# Substitutions in a minibinder against an HxlR-type helix-turn-helix protein

A surface that mixes positive charge with exposed nonpolar groups poses a twofold problem: a binder must pair with flexible arginines and lysines while fitting closely against the hydrophobic side chains beside them. An 87-residue minibinder was modelled against such a site on an HTH hxlR-type domain-containing protein from Bacillota. All structures and binding effects were computed predictions, not measurements.

Target sequence: MPVQLNDCPVELVISIIGGRWKIPIYRYLYKNMEPARYSELLRHLPSISKKILTEQLRELEADGIIERKIYLETPPKVEYSLTSRGRSMIVFLNGMSEWGERYIYSEKK

Starting binder sequence: DSEAFKKFLELILKILTEDEDKVFDIRDFYDKFKEGEDIEGASGEILEIIKLLKENYSEDEADDLFAYALAKYDLKKQKVKKLLEEQ

The two are predicted to dock like this:
Amino acid sequence: MPVQLNDCPVELVISIIGGRWKIPIYRYLYKNMEPARYSELLRHLPSISKKILTEQLRELEADGIIERKIYLETPPKVEYSLTSRGRSMIVFLNGMSEWGERYIYSEKK
Amino acid sequence: DSEAFKKFLELILKILTEDEDKVFDIRDFYDKFKEGEDIEGASGEILEIIKLLKENYSEDEADDLFAYALAKYDLKKQKVKKLLEEQ
Repeated sequence: MPVQLNDCPVELVISIIGGRWKIPIYRYLYKNMEPARYSELLRHLPSISKKILTEQLRELEADGIIERKIYLETPPKVEYSLTSRGRSMIVFLNGMSEWGERYIYSEKK
Repeated sequence: DSEAFKKFLELILKILTEDEDKVFDIRDFYDKFKEGEDIEGASGEILEIIKLLKENYSEDEADDLFAYALAKYDLKKQKVKKLLEEQ
């Protein structure tokens, strides 16, 4: 077969946002509107381990969804924020949320 | 302070160069030490890092310093990789 199985654009997007923690991280960064420190993310994502948070952030950065900025001050800080590409994902995430509300939550009534 | 930060960075980058996952062992020891638990098994360098952090930084600042050290390590690793590819 000449191409990989994940050439579908939707499947590629799913590979970027998949997993337990990437959507919660995204939602926090989107709502917060300001860059977030590592310790801030750790506090606002209950039950996430420090190792998992670090890995999730590295993956999101590698996929171009967030950026990591280092500031040389005393003490130095590292901040995370959505890239413009990352922010643009809200369009389809809102659609997923609306679908979920319509067909998952409302059907339980 | 600047001297505590320089010592921290020197020690942590040395450990990260050996095995980057060891930073999580240090974080586990730090959390145990904060809670008053015995941290037997920690090396002299790990104990020095933990004491530097406790004496000079809050819990949030310590978590941010570990994130900073990993970020600096990642950048150093990428720079070396790029240079090797350009040969």

In the starting model, binder helices 2 and 4 formed most of the interface. Their acidic residues paired with target R37, R43, K50, R58 and R68. Binder F24 lay against target K51 and T54, and binder Y68 against target I70, P76 and V78. Each candidate carried script-chosen substitutions in the binder and was compared with the working design, the best one up to that point.

## Helix 4 and the loop before it

Following D60Q/A67I, predicted binding to the target was greatly reduced. Binder D60 had touched target S39 and formed a salt bridge with target R43, while binder A67 had rested on target Y38. The candidate could not be placed reliably on the target. Lost charge and added bulk were both plausible causes, but this pair did not separate them.

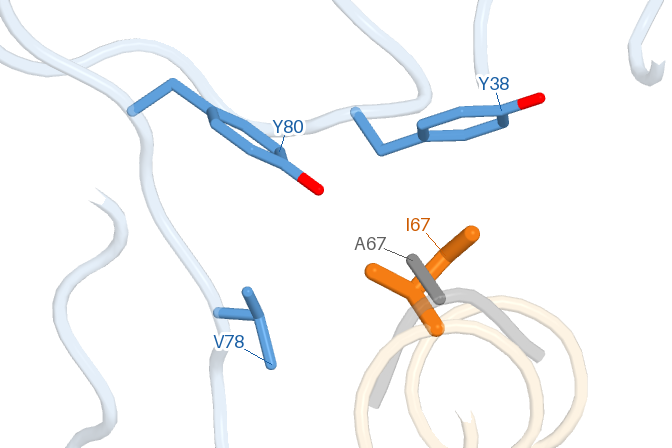
A67I near target Y38, V78 and Y80, with the old side chain in gray, the new one in orange and target residues in blue. Here and below, any dashes link polar atoms that lie close in one sampled model; only those that persist from model to model count as bonds in the text.

As a result of A67I alone, predicted affinity decreased. Isoleucine kept the contact with target Y38 and reached target T54 and V78, but binder D64, D74 and L75 lost their packing against target R37, R68 and I70, respectively. The branched side chain may have kept the rest of the helix from seating closely.

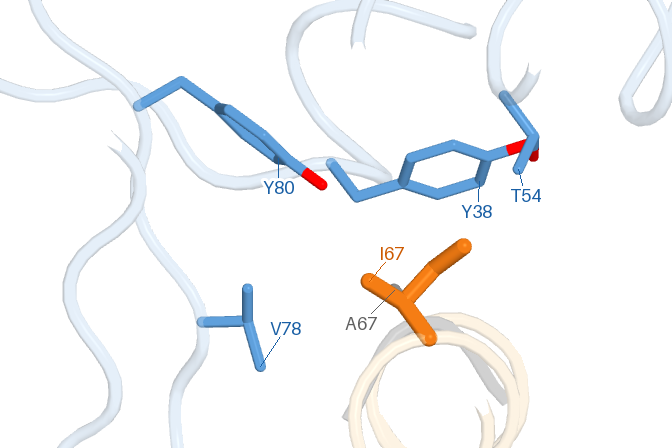
A67I beside target Y38, T54, V78 and Y80.

Adding E61F to the binder was expected to weaken binding. The glutamate had no stable partner on the target, whereas phenylalanine met target P75. Binder F24, however, lost its packing against target K51 and T54, suggesting that a peripheral contact came at the expense of a more valuable one.

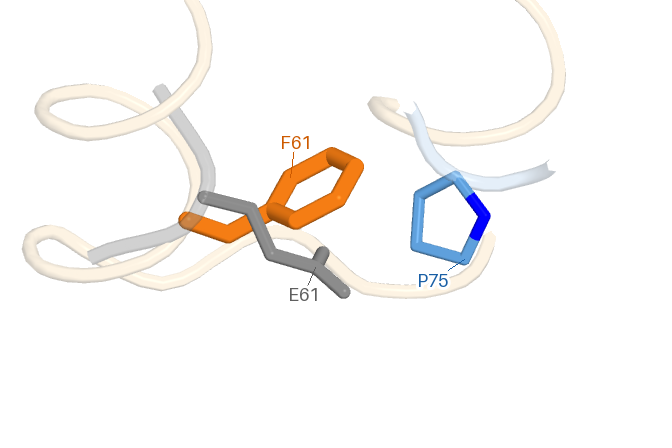
E61F beside target P75.

The computed consequence of S58T for complex formation was little or no difference. Neither serine nor threonine at this loop position engaged the target consistently, so the extra methyl group probably had little to act on. The starting sequence remained the working design.

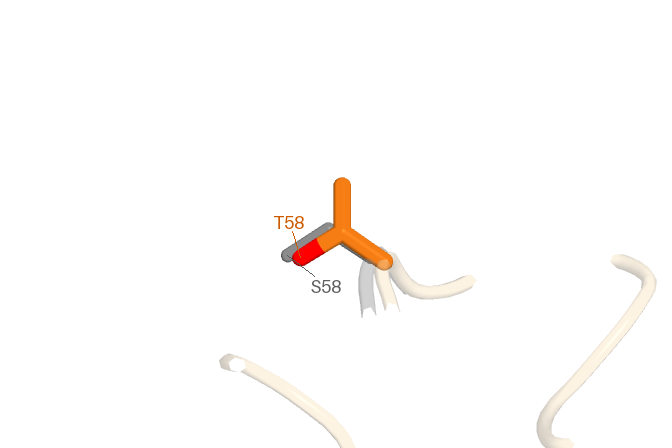
S58T, with no target residue near enough to be drawn.

## Helix 1

Per the model, L16A probably enhanced recognition of the target, and it was carried forward. Neither side chain made lasting contact with the target. Elsewhere, binder D31 gained packing against target K50, and target R58 gained packing from binder D74 and a hydrogen bond from the backbone of binder L70. Binder A71 and L75 lost contact with target I70. A smaller residue in helix 1 may have let the helices settle differently, an indirect effect that the contacts did not establish.

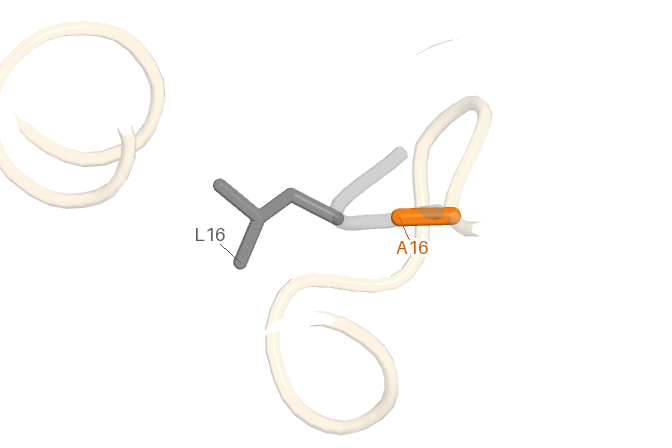
L16A, with the old binder laid onto the new pose and no target residue near enough to be drawn.

## The contact faces of helices 2 and 4

Following Y68I, modelled binding was sharply reduced. In the working design, the tyrosine spanned target I70, L72, P76 and V78. Isoleucine no longer reached target L72, and binder D64 lost its hydrogen bonds to target S39. Hydrophobicity alone seemed insufficient here, since the broad ring may both have covered the patch and positioned the neighbouring polar contacts.

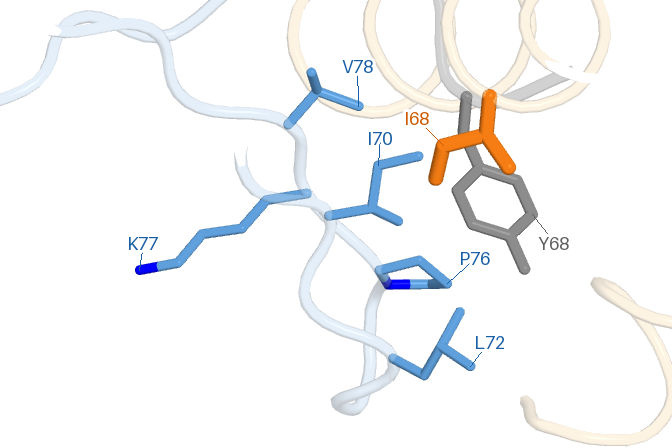
Y68I among target I70, L72, P76, K77 and V78.

As a result of F24M, predicted affinity fell steeply. Phenylalanine in helix 2 had lain across target K51 and T54, but methionine retained only the threonine contact. Binder L70 and D74 also lost their hydrogen bond and packing, respectively, with target R58. A flexible chain was apparently a poor replacement for a flat ring against the aliphatic stem of a lysine.

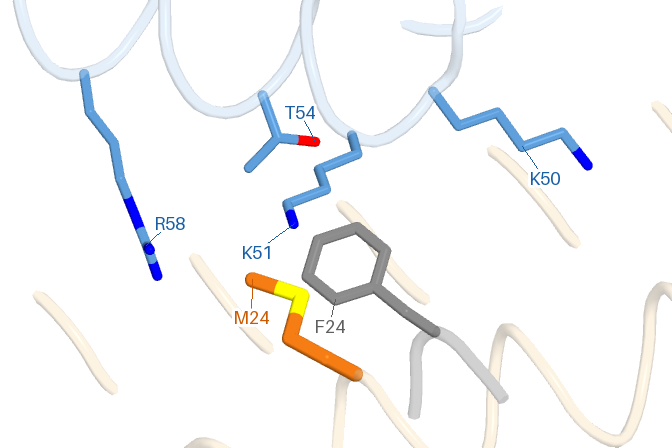
F24M near target K50, K51, T54 and R58.

Introducing D60L was expected to make binding much weaker. Aspartate had sat against target S39 and paired with target R43, and the leucine candidate yielded no dependable model of the complex. Leucine offers neither charge nor side-chain hydrogen bonding, which probably made it unsuitable for this polar part of the site.

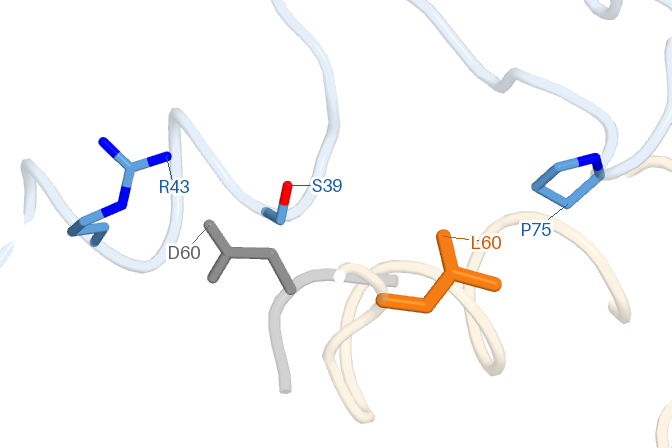
D60L laid onto the earlier design's pose, near target S39, R43 and P75.

For K72L, the predicted consequence was a gain in complex formation, and it joined L16A in the working design. The helix 4 lysine had no persistent target contact, while leucine grazed target I70 and L72. Binder F24 gained packing against target K50 and binder D63 against target Y38, although the contacts gained with L16A were lost. Removing a positive charge beside a nonpolar patch on a basic surface may have mattered as much as the faint new contact.

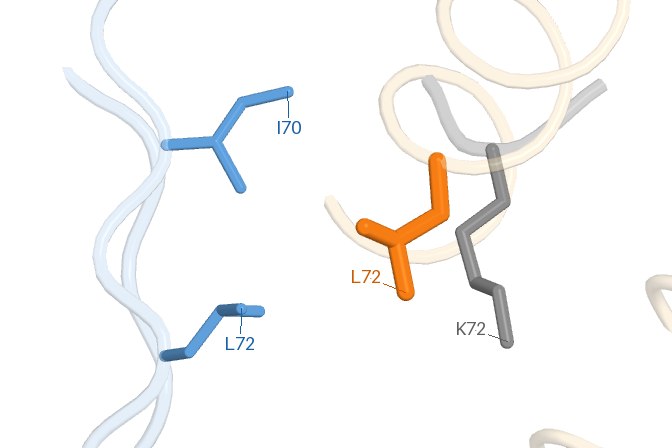
Binder K72L beside target I70 and L72.

According to the model, L70S/A71L probably impaired recognition severely. Binder position 70 only brushed the target, around T54 and R58, as either leucine or serine. Binder A71 had fitted against target R68 and I70, and its replacement kept only the isoleucine contact. Crowding at binder position 71 or lost hydrophobic support at position 70 could have been responsible.

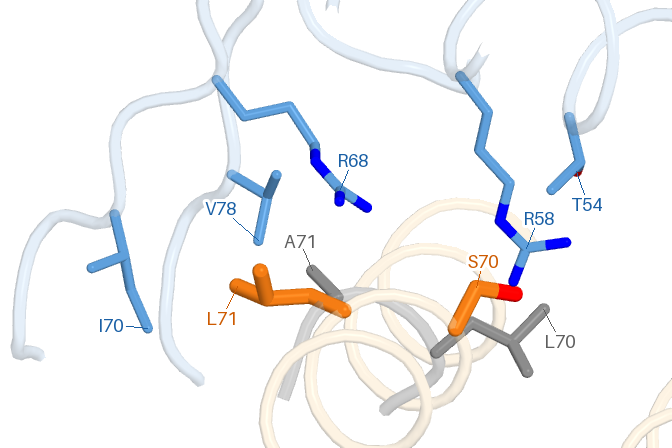
L70S/A71L near target T54, R58, R68, I70 and V78.

Following D63P/D64E, computed binding was greatly reduced. Proline gave up the salt bridge from binder D63 to target K50 and scarcely reached target Y38. Glutamate still engaged target R37 and S39, but the binder shifted, and its D60 lost target S39 and R43. Proline can distort a helix and glutamate moves the carboxylate outward, so either could have displaced this acidic cluster.

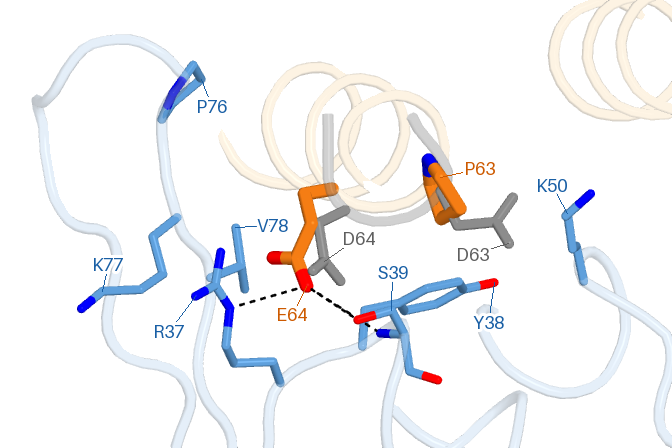
D63P/D64E near target R37, Y38, S39 and K50.

With F24K, predicted affinity decreased. The ring's packing against target K50, K51 and T54 disappeared, and the lysine placed a positive charge near target R58. Binder D21 also lost its salt bridge to target K51. Together with F24M, this pointed to a preference for an aromatic ring, with charge repulsion a possible further liability here.

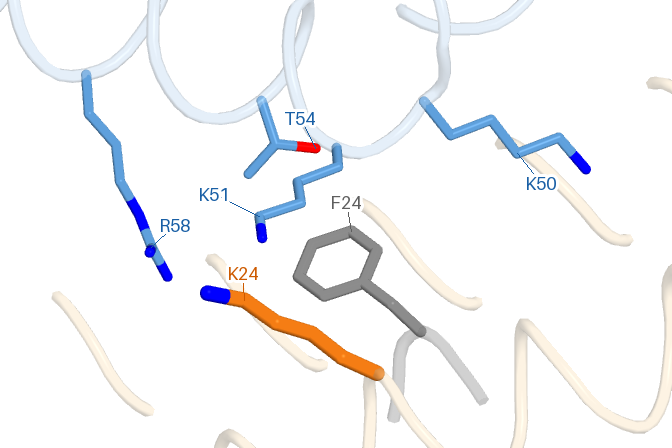
F24K near target K50, K51, T54 and R58.

Adding D64L was expected to weaken binding substantially. The aspartate had packed against target R37 and S39 and formed hydrogen bonds with the target's Y38 and S39 backbone and S39 hydroxyl. No reliable binding arrangement emerged for leucine. Its side chain cannot accept those bonds, which suggested that the carboxylate anchored helix 4.

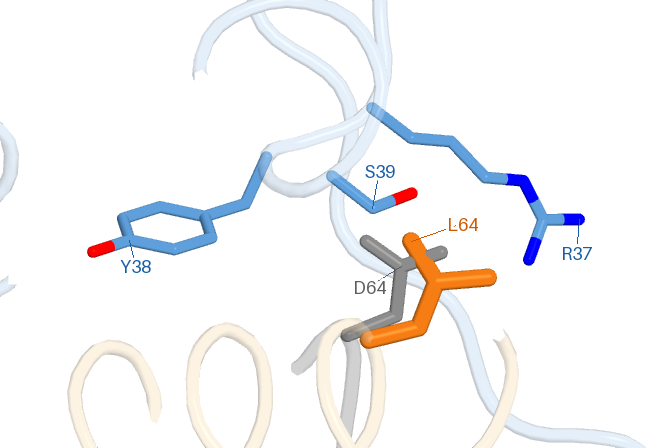
D64L laid onto the earlier design's pose, near target R37, Y38 and S39.

The modelled consequence of D21E/V80I was a loss in complex formation. Glutamate preserved the salt bridge to target K51, and binder position 80 had no regular target contact before or after. Binder F24 lost its packing against target K50, but the contacts did not clearly explain the decline or assign it to either substitution.

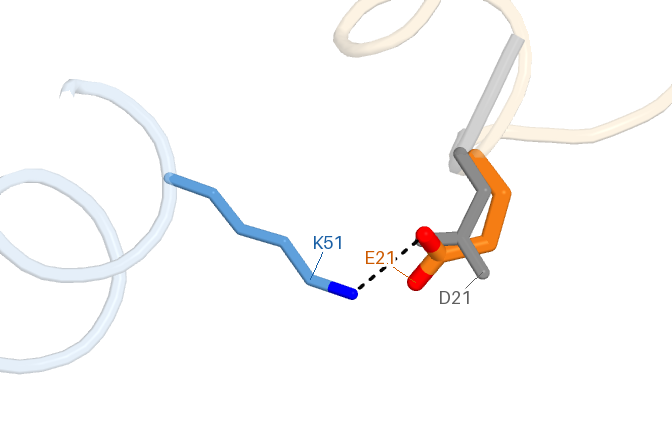
D21E beside target K51.

Per the model, D60T probably impaired recognition. Threonine only skimmed target S39 and formed no salt bridge with target R43, while binder D64 lost its hydrogen bond to the backbone of target Y38. Since even a small polar residue fell short, the negative charge was the likeliest feature missing from all the replacements tried at binder position 60.

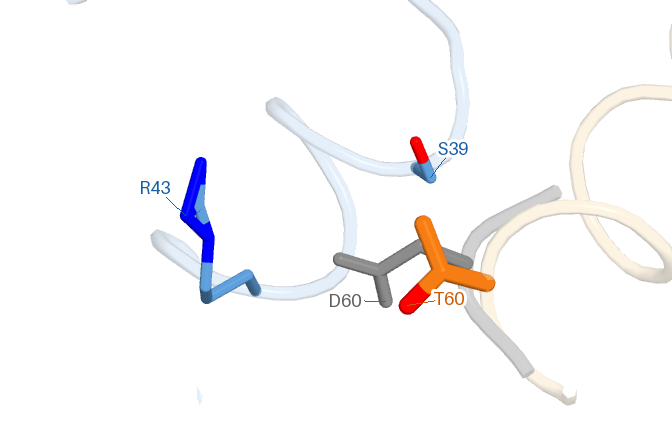
D60T beside target S39 and R43.

Following A71F, predicted binding dropped sharply. Phenylalanine touched target R68 and I70, as alanine had. Farther along the helix, however, binder D63 lost target Y38 and K50, binder D64 lost its bond to the target Y38 backbone, and binder Y57 and E61 met target P75. The ring may have wedged the helix out of position, consistent with the earlier candidate containing A71L.

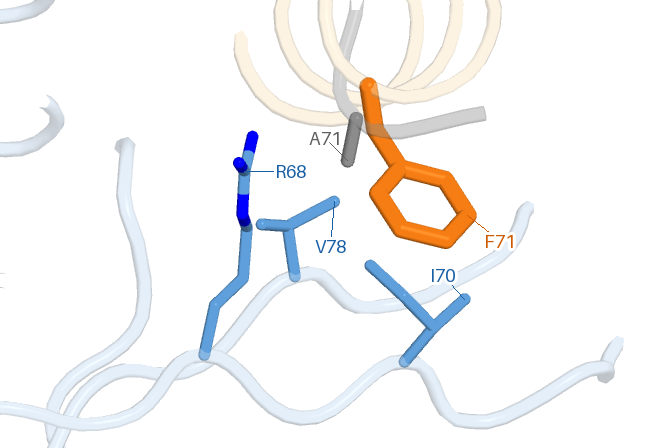
A71F beside target R68, I70 and V78.

## Helix 2 and positions outside the contact face

As a result of R27Q/I46T, predicted affinity increased, and both substitutions entered the working design. Binder R27 had packed against and hydrogen bonded to target Y38, but it also held a positive charge close to target K50. Glutamine gave up the tyrosine contacts and stayed against the lysine. Binder position 46, in helix 3, had no sustained target contact in either form. Relief of repulsion was a plausible explanation, although neither substitution was tested alone.

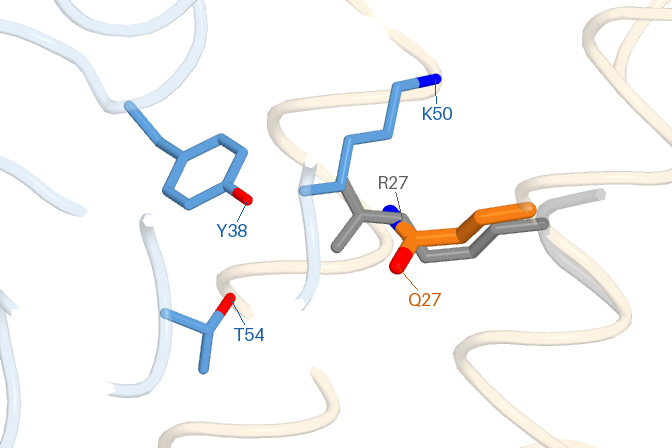
R27Q near target Y38, K50 and T54.

Adding G44E was expected to leave binding about the same. Neither residue at this helix 3 position held a contact with the target, so the added negative charge was presumably too remote to pair with the basic site. The substitution was not retained.

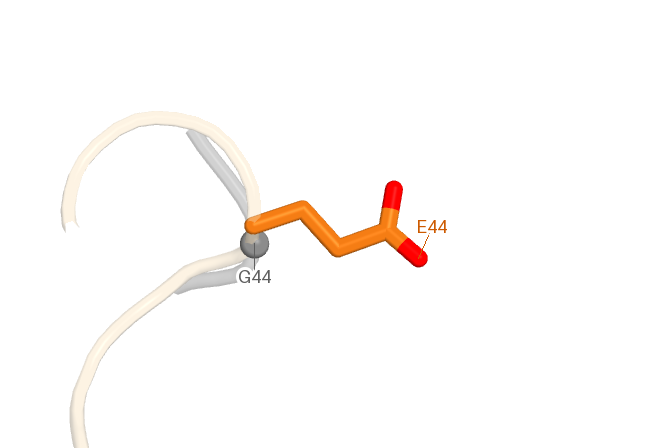
G44E, with no target residue near enough to be drawn.

For K6R, the computed effect on complex formation was negligible, and the working design was unchanged. The exchange conserved the charge at a helix 1 position where neither residue steadily engaged the target. Binder F24 lost its packing against target K50, suggesting that this particular contact mattered little.

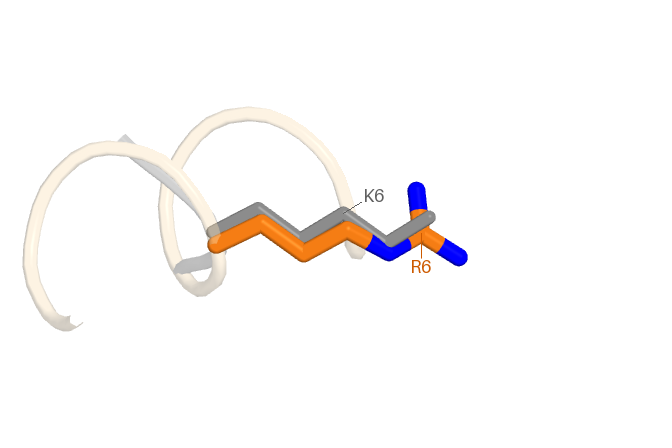
K6R, with no target residue close enough to appear.

## The assembled interface

The best design overall carried L16A/R27Q/I46T/K72L. It was predicted to bind far better than the starting design, and its interface was modelled with confidence.

Final binder sequence: DSEAFKKFLELILKIATEDEDKVFDIQDFYDKFKEGEDIEGASGETLEIIKLLKENYSEDEADDLFAYALALYDLKKQKVKKLLEEQ

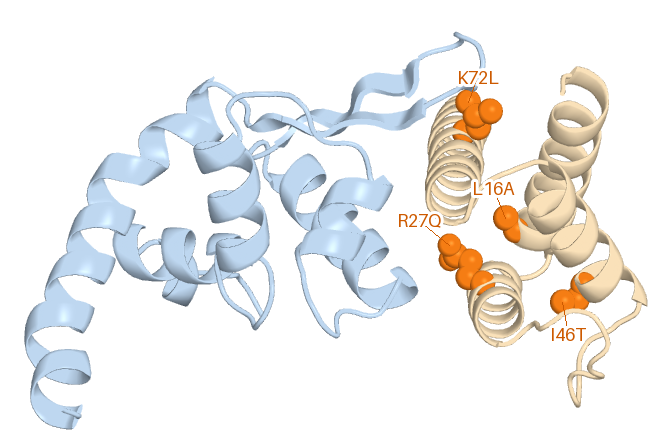
The final complex, with the target in pale blue, the binder in pale orange and side chains that differ from the start as orange spheres.

The predictions favored a binder that met this basic site with well-placed acids, above all D60 against target R43 and D64 against target R37 and S39. Binder E20, D21, D31, D63 and D74 supplied further salt bridges, though none was tested alone. Aromatic rings were preferred at binder F24, across target K51 and T54, and at binder Y68, over target I70, P76 and V78. Alanine was preferred at binder positions 67 and 71, where helix 4 approached the target closely.

Around that core, the predictions favored alanine at binder position 16, leucine at 72, and glutamine at 27 together with threonine at 46. They argued against neutralizing the anchoring aspartates, replacing the rings with nonaromatic chains, enlarging the closely packed alanines, and placing positive charge beside the target's lysines and arginines.